# Fitting a minibinder to YqfC, swap by swap

A tyrosine sits on a strand of YqfC, a sporulation protein from Eubacteriales, offering a broad aromatic ring between two acidic neighbours. Our 84-residue minibinder starts with its second and third helices against this part of the target.

Target sequence: MKNPVKNRKKDVEMLADSIGIPGTSVSLPVLTLIGNKEMYIENIKSIMEYDDTCVKVLTRRGVVYIAGERLDIGYLDEDEISIKGKIIEITFD

Starting binder: NKKLEKLKKKLKKLKKKEGNPAEILAELEIVRKEMREVNREELKAYEEATGGNPEDEAALAAINEAVKELYKLRREAEEKAAAQ

Predicted structure:
Amino acid sequence: MKNPVKNRKKDVEMLADSIGIPGTSVSLPVLTLIGNKEMYIENIKSIMEYDDTCVKVLTRRGVVYIAGERLDIGYLDEDEISIKGKIIEITFD
Amino acid sequence: NKKLEKLKKKLKKLKKKEGNPAEILAELEIVRKEMREVNREELKAYEEATGGNPEDEAALAAINEAVKELYKLRREAEEKAAAQ
């Protein structure tokens, strides 16, 4: 039997904050892919890392990791990001 | 953070600059490369100080606002270049 993954402080605190924070809307990240050349992520919190092979985006549900080649940000506004290039892998934390 | 403040001043200057959009895009590309390095430094420091705790995002807020401004200015310059 493998060790259970996590008593992560993050998970416990996020759940407690979600229950106890009035007026805060928790929106799920919405990913839209146009083939493997362009994607959009809505309802993001912030960008953590960006270069031509990796983009990391923080959402309320964790980090979305985008790996690829010749990646570039098309636009970044208050809660949305556009990513262009060759998208190879999308991993959810 | 002196590096971030220097880059924010460069962005403010480029926001006011009029002229050839291609020249503005070239200057923005230089800022983009420098901002990427500062962002990597800030992320490393944040991970070392907090263990990567996402709820401590205040440490990344200032760099994130600068990155948003950078890409806003780049999109505006690209639109002007495409209109020519």

All the structures and binding effects described here are computed predictions, not measurements. A script chooses the swaps, and each candidate is built from and compared with the working design, the best binder so far.

## Leucine in place of Glu55, phenylalanine in place of Val67, tyrosine in place of Arg74

What does a more hydrophobic surface do? Glu55, in a binder loop, has no steady partner. On helix 3, Val67 touches target Tyr50, while Arg74 forms a salt bridge with target Asp72 and a hydrogen bond to the target's Ile73 backbone.

The combination is predicted to be harmful. No reliable bound arrangement emerges, so blaming the lost salt bridge is only a guess.

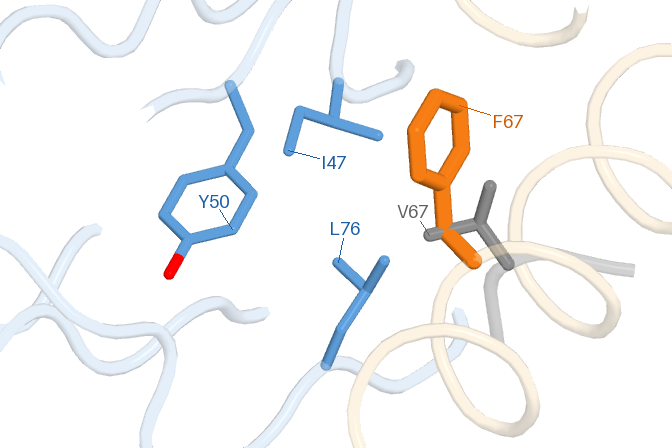
Phenylalanine in place of Val67 near target Ile47, Tyr50 and Leu76, with the old side chain gray, the new one orange and target residues blue. Dashes in these pictures mark polar contacts in a single prediction; some don't hold up in repeat predictions, and the text doesn't count them.

## Phenylalanine in place of Tyr71

Tyr71, on binder helix 3, rests against target Tyr50 and Ile73. What happens without its hydroxyl?

Removing it is predicted to be harmful. The binder's placement becomes uncertain, hinting that the ring's polar tip matters.

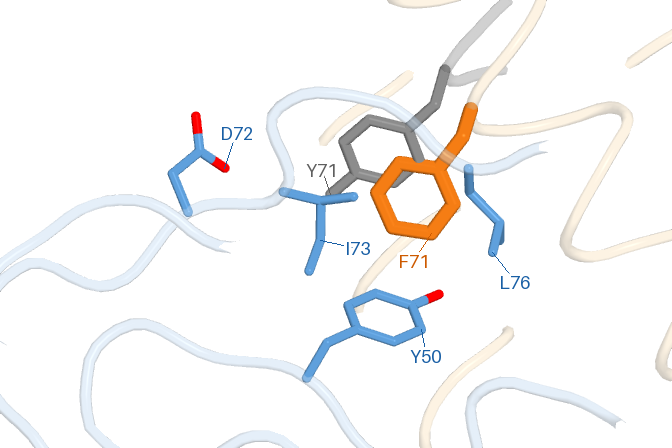
Phenylalanine in place of Tyr71, beside target Tyr50, Asp72, Ile73 and Leu76.

## Lysine in place of Leu43

Leu43, on binder helix 2, grazes target Met48 and Glu49. How does a positive charge fare here?

Lysine is predicted to be harmful, despite the nearby acid. There is no dependable model of the complex to show why.

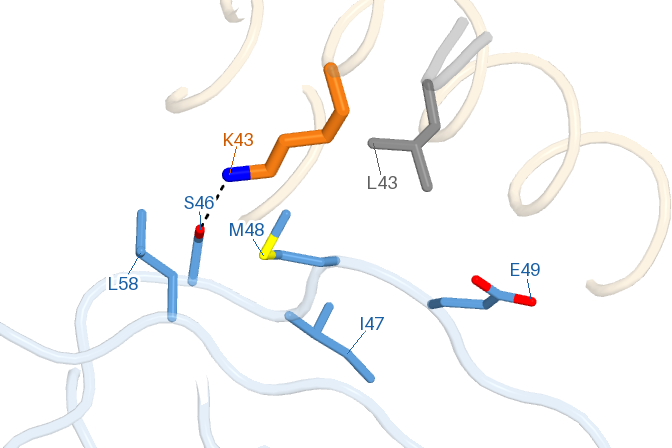
Lysine in place of Leu43, near target Met48 and Glu49.

## Leucine in place of Arg36

Can leucine stand in for Arg36, which reaches from binder helix 2 to target Tyr50 and Asp51?

This swap is predicted to be harmful, and the binder finds no clear position. Perhaps a purely nonpolar side chain suits this acidic edge poorly.

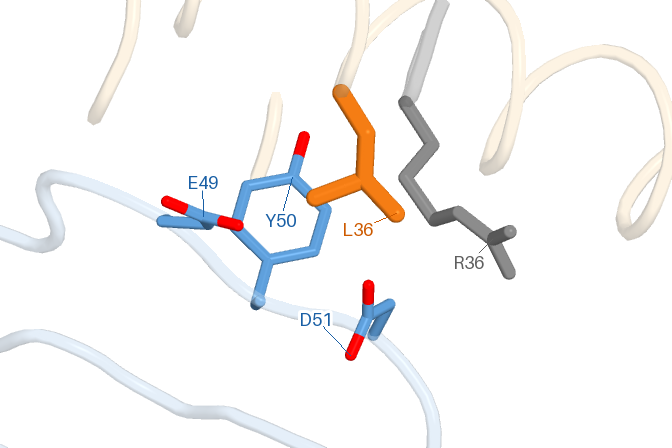
Leucine in place of Arg36, by target Glu49, Tyr50 and Asp51.

## Valine in place of Leu43, isoleucine in place of Glu57, tryptophan in place of Tyr71

Binder Leu43 brushes target Met48 and Glu49, Glu57 on helix 3 meets target Leu58, and Tyr71 touches target Tyr50 and Ile73. What comes of reshaping all three?

The set is predicted to be harmful. Its contacts are too uncertain to single out a cause.

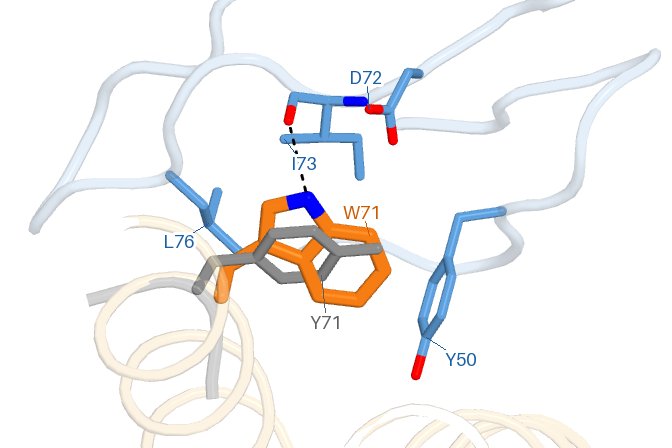
Tryptophan in place of Tyr71, near target Tyr50 and Ile73.

## Histidine in place of Lys68

Lys68, on binder helix 3, lies against target Leu76. Will a compact ring do the same job?

Histidine is predicted to be harmful and leaves the docking unresolved. It may lack lysine's flexible reach.

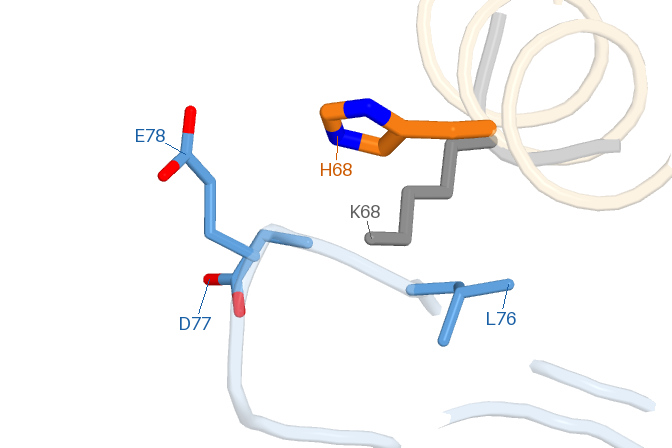
Histidine in place of Lys68, overlaid on the earlier pose beside target Leu76, Asp77 and Glu78.

## Tyrosine in place of Pro54

Pro54, in the binder loop before helix 3, only skims target Leu58. What does a large aromatic residue do here?

Tyrosine is predicted to be helpful, and this candidate becomes the working design. Tyr54 settles against target Leu58 and makes a backbone hydrogen bond to target Lys45. It probably covers hydrophobic surface beyond proline's reach, and may free the loop's backbone too.

Elsewhere, binder Arg40 gains a salt bridge with target Glu49 and binder Lys68 bonds to the target's Glu78 backbone, while binder Asn39 leaves target Tyr50.

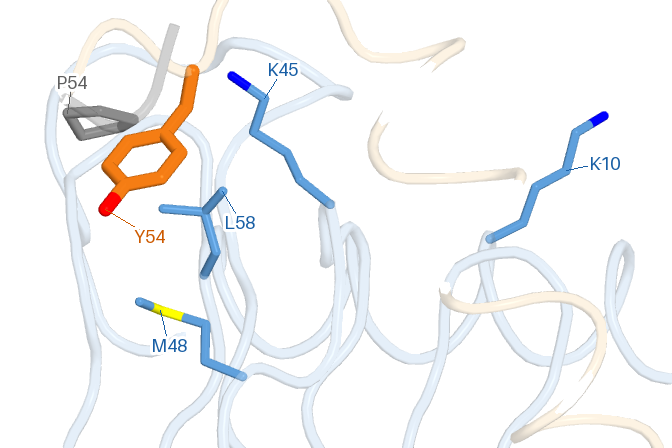
Tyrosine in place of Pro54, with target Lys10, Lys45, Met48 and Leu58.

## Asparagine in place of Arg40, lysine in place of Leu60, serine in place of Asn64

Can the polar contacts be rearranged? On binder helix 2, Arg40 pairs with target Glu49. On helix 3, Leu60 grazes target Ser46 and Leu58, while Asn64 touches target Ser46 and bonds to the target's Ile47 backbone.

Together, the swaps are predicted to be harmful. Ser64 keeps the backbone bond, Lys60 brushes target Met48, and Asn40 trades the salt bridge for a bond to the target's Tyr50 backbone. That trade may be part of the cost.

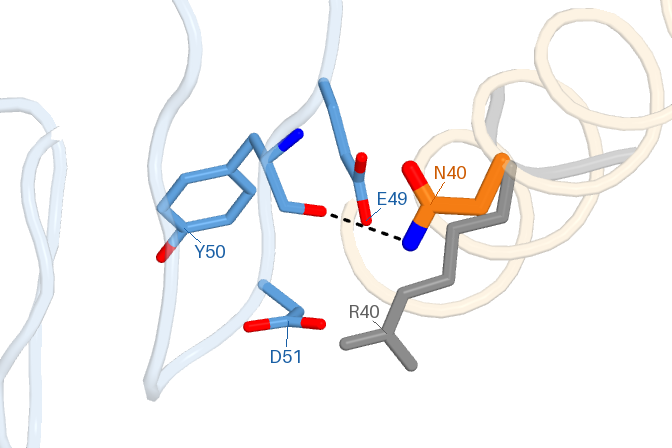
Asparagine in place of Arg40 near target Glu49, Tyr50 and Asp51, with the old binder overlaid on the new pose.

## Leucine in place of Arg36, lysine in place of Glu47, phenylalanine in place of Tyr71

Binder Arg36 now has a salt bridge to target Asp51, plus packing and a backbone bond with target Tyr50. Glu47, on binder helix 2, skims target Met48, and Tyr71 still meets target Tyr50 and Ile73. What if all three change?

The result is predicted to be very harmful, with no trustworthy placement. Two of these swaps were unfavorable alone, so their costs may add up.

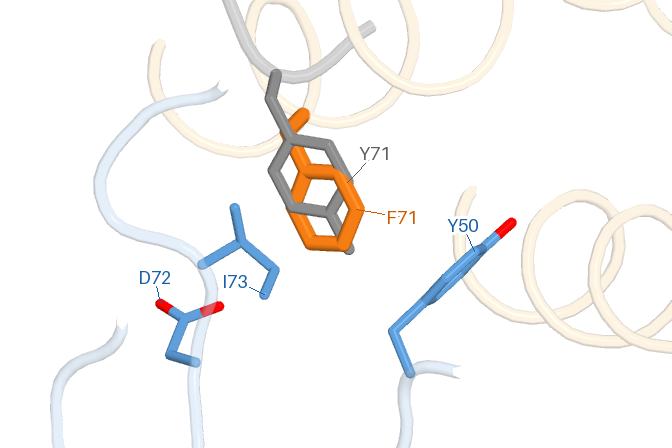
Phenylalanine in place of Tyr71, by target Tyr50, Asp72 and Ile73.

## Phenylalanine in place of Tyr71, with Tyr54 present

With the loop changed, does the binder's ring against target Tyr50 and Ile73 need its hydroxyl?

Its loss is again predicted to be harmful. Phe71 touches the same two residues, so the contacts do not explain the difference.

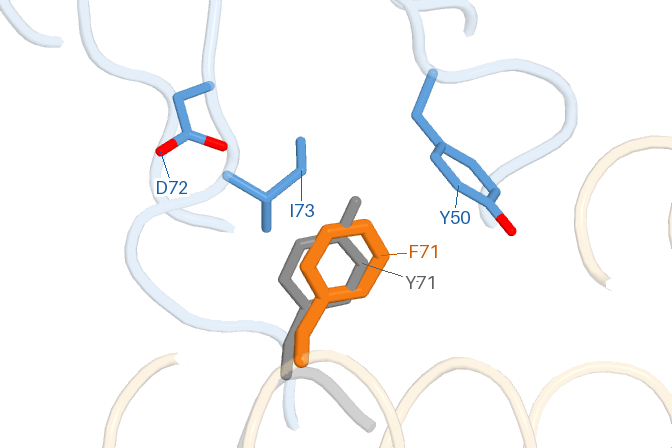
Phenylalanine in place of Tyr71, alongside target Tyr50, Asp72 and Ile73.

## Leucine in place of Arg32, alanine in place of Arg36, arginine in place of Lys68

On binder helix 2, Arg32 grazes target Tyr50 and Arg36 holds target Tyr50 and Asp51. Binder Lys68 lies along target Leu76, Asp77 and Glu78, bonding to the last one's backbone. How does a less positive binder fare?

This candidate is predicted to be harmful. Leu32 has no steady partner, Ala36 keeps only the Tyr50 packing, and Arg68 packs like lysine without the bond. Binder Arg40 also loses its salt bridge, so poorer charge pairing may contribute.

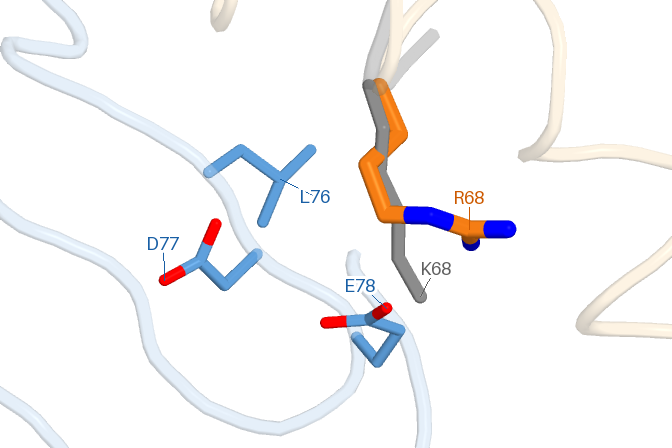
Arginine in place of Lys68, along target Leu76, Asp77 and Glu78.

## Leucine in place of Arg36, with Tyr54 present

Can this working design spare Arg36's links to target Tyr50 and Asp51?

Once more, leucine is predicted to be harmful. The complex cannot be modelled confidently, which again suggests a preference for some polarity here.

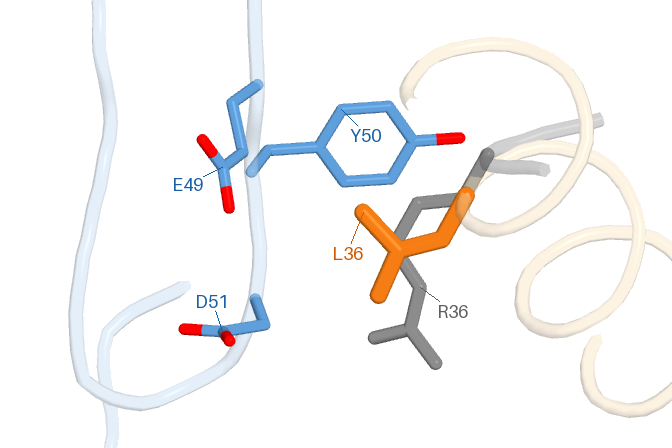
Leucine in place of Arg36, near target Glu49, Tyr50 and Asp51.

## Tyrosine in place of Val67, isoleucine in place of Lys68, tryptophan in place of Tyr71

Is there room for bigger rings on binder helix 3? Val67 touches target Tyr50 and Leu76, Lys68 follows target Leu76 through Glu78, and Tyr71 meets target Tyr50 and Ile73.

The swaps are predicted to be harmless, with about no net change, and are not kept. Tyr67 bonds to the target's Tyr50 backbone, Ile68 retains lysine's packing, and Trp71 bonds to the target's Ile73 backbone while covering the strand through Leu76. Binder Arg36 loses its hold on target Tyr50, and binder Asn39 its bond to target Met48, so losses on one helix may cancel gains on the other.

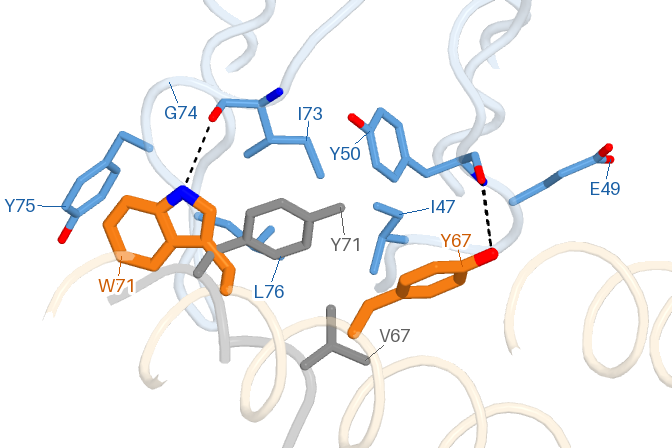
Tryptophan in place of Tyr71 and tyrosine in place of Val67, near target Ile47, Tyr50, Ile73 and Leu76.

## Histidine in place of Arg36, tyrosine in place of Leu43, arginine in place of Lys68

In the binder, Arg36 engages target Tyr50 and Asp51, Leu43 leans on target Met48, and Lys68 follows target Leu76 through Glu78. What do two rings and an arginine bring?

They are predicted to be very helpful, and all three enter the working design. Tyr43 spreads across target Ser46, Ile47 and Met48 and hydrogen-bonds to the serine. His36 keeps just the Tyr50 packing, and Arg68 keeps lysine's neighbours without its backbone bond. Tyr43 looks the likeliest contributor, though this candidate cannot separate the three.

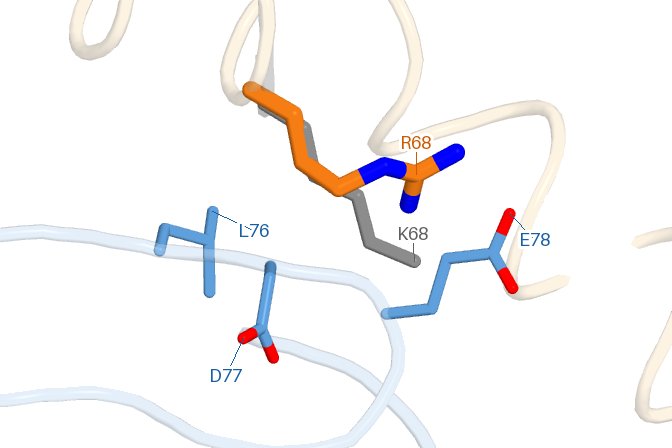
Arginine in place of Lys68, beside target Leu76, Asp77 and Glu78.

## Tyrosine in place of Met35, tyrosine in place of Glu57, threonine in place of Leu60

What about tyrosines elsewhere? Met35, on binder helix 2, has no steady target contact. Binder Glu57 touches target Lys45 and pairs with target Arg60, while binder Leu60 skims target Lys45, Ser46 and Leu58.

This trio is predicted to be very harmful. Neither new ring finds a lasting partner, and Thr60 makes only glancing contact. Losing Glu57's salt bridge and binder Tyr54's backbone bond plausibly outweighs a new bridge from binder Arg32 to target Asp72.

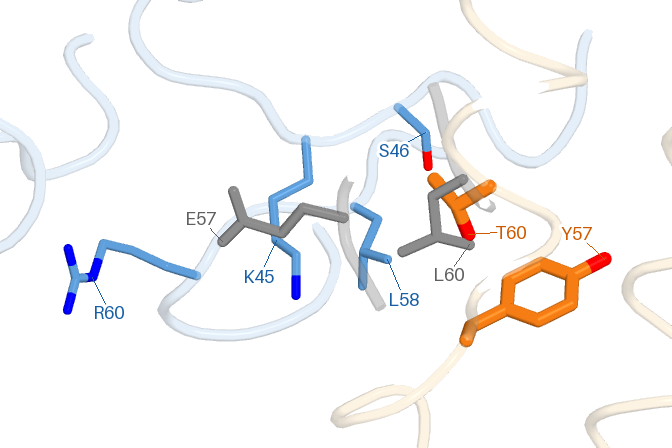
Threonine in place of Leu60 and tyrosine in place of Glu57, near target Lys45, Ser46, Leu58 and Arg60.

## Glutamine in place of Arg32, lysine in place of Tyr54, serine in place of Tyr71

In the binder, Arg32 grazes target Asp72, Tyr54 engages target Lys45, Met48 and Leu58, and Tyr71 covers target Tyr50 and Ile73. Can polar side chains without rings take over?

The change is predicted to be very harmful, and the binder shifts. Gln32 bonds to target Asp72, Lys54 reaches target Val63 and Asp93, and Ser71 meets target Tyr75 and Leu76. Binder Tyr43 loses its hydrogen bond and binder Glu57 its salt bridge, suggesting that the removed rings help keep the interface aligned.

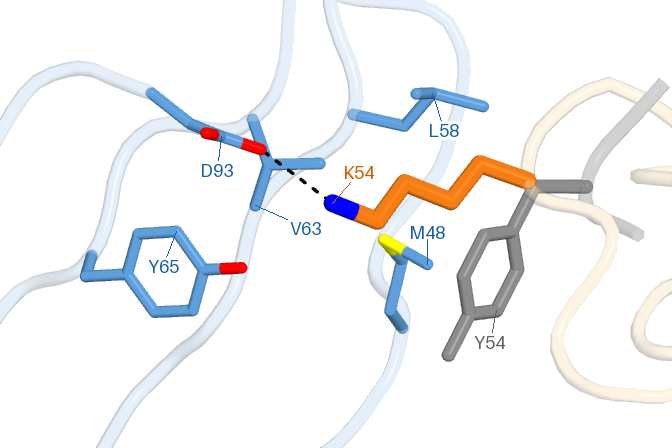
Lysine in place of Tyr54 near target Met48, Leu58, Val63 and Asp93, with the old binder overlaid on the new pose.

## Leucine in place of His36, leucine in place of Tyr43, phenylalanine in place of Tyr71

Is hydrophobic contact enough at these binder positions? His36 touches target Tyr50, Tyr43 spans target Ser46 through Met48, and Tyr71 meets target Tyr50 and Ile73.

These nonpolar replacements are predicted to be very harmful. Leu36 and Phe71 keep their predecessors' packing, with Phe71 adding target Leu76, but Leu43 reaches only target Met48. Polar links from binder positions 39, 43 and 57 disappear, which may explain the drop.

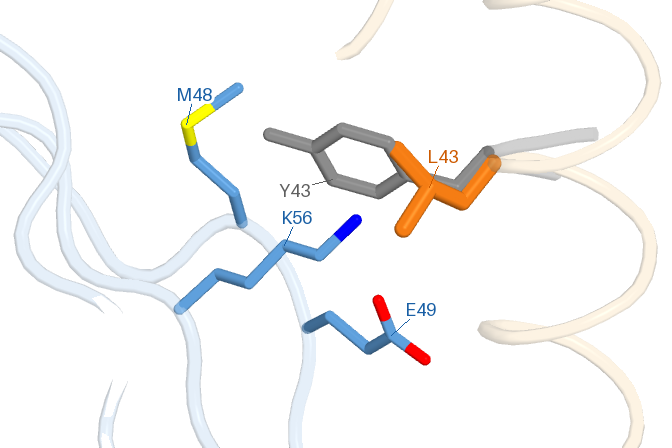
Leucine in place of Tyr43 near target Met48, Glu49 and Lys56, with the old binder overlaid on the new pose.

## Leucine in place of Tyr43

Binder Tyr43 covers target Ser46, Ile47 and Met48 and bonds to the serine. What if it alone reverts?

That single swap is predicted to be very harmful. Leu43 keeps only Met48. Binder Tyr54 loses its backbone bond, and binder Glu57 moves its salt bridge from target Arg60 to target Lys45. This isolates Tyr43's importance, probably because it offers both a broad ring and a hydrogen bond.

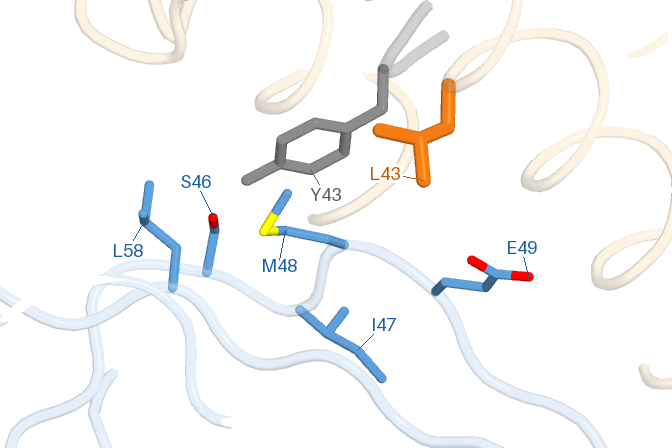
Leucine in place of Tyr43, with target Ser46, Ile47, Met48, Glu49 and Leu58.

## What YqfC wants from a binder

The best design carries histidine in place of Arg36, tyrosine in place of both Leu43 and Pro54, and arginine in place of Lys68. It is predicted to be a far better binder than the start, with a confidently modelled interface.

Final binder: NKKLEKLKKKLKKLKKKEGNPAEILAELEIVRKEMHEVNREEYKAYEEATGGNYEDEAALAAINEAVRELYKLRREAEEKAAAQ

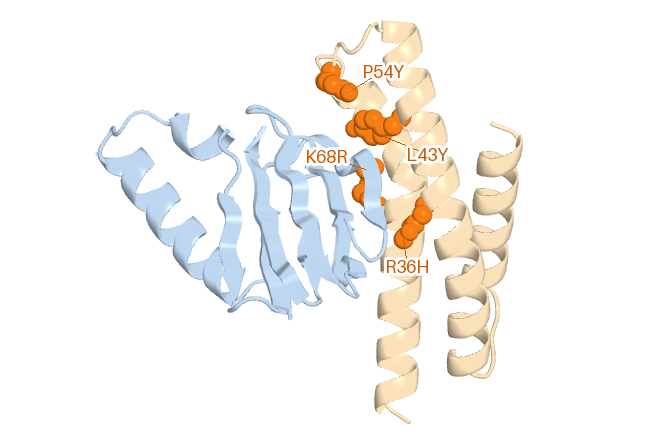
The final complex, with the target pale blue, the binder pale orange and side chains that differ from the start as orange spheres.

The predictions favor three binder tyrosines, each supported by a single swap: Tyr43 over target Ser46 through Met48, Tyr54 on target Met48 and Leu58, and Tyr71 against target Tyr50 and Ile73.

Around them, the favored design uses Asn39 and Asn64 to hydrogen-bond to the target's strand backbone. Its Arg40, Glu57 and Arg74 pair with target Glu49, Arg60 and Asp72 respectively, while its Val67, Arg68 and Arg75 cover target Tyr75 through Glu78. These roles rest on modelled contacts and combined swaps, and neither His36 nor Arg68 is shown to help alone.

The predictions argue against leucine at binder positions 36 and 43, lysine at 43, histidine at 68 and phenylalanine at 71. On these strands, they favor rings that can both pack and hydrogen-bond, with the surrounding charge pairs kept intact.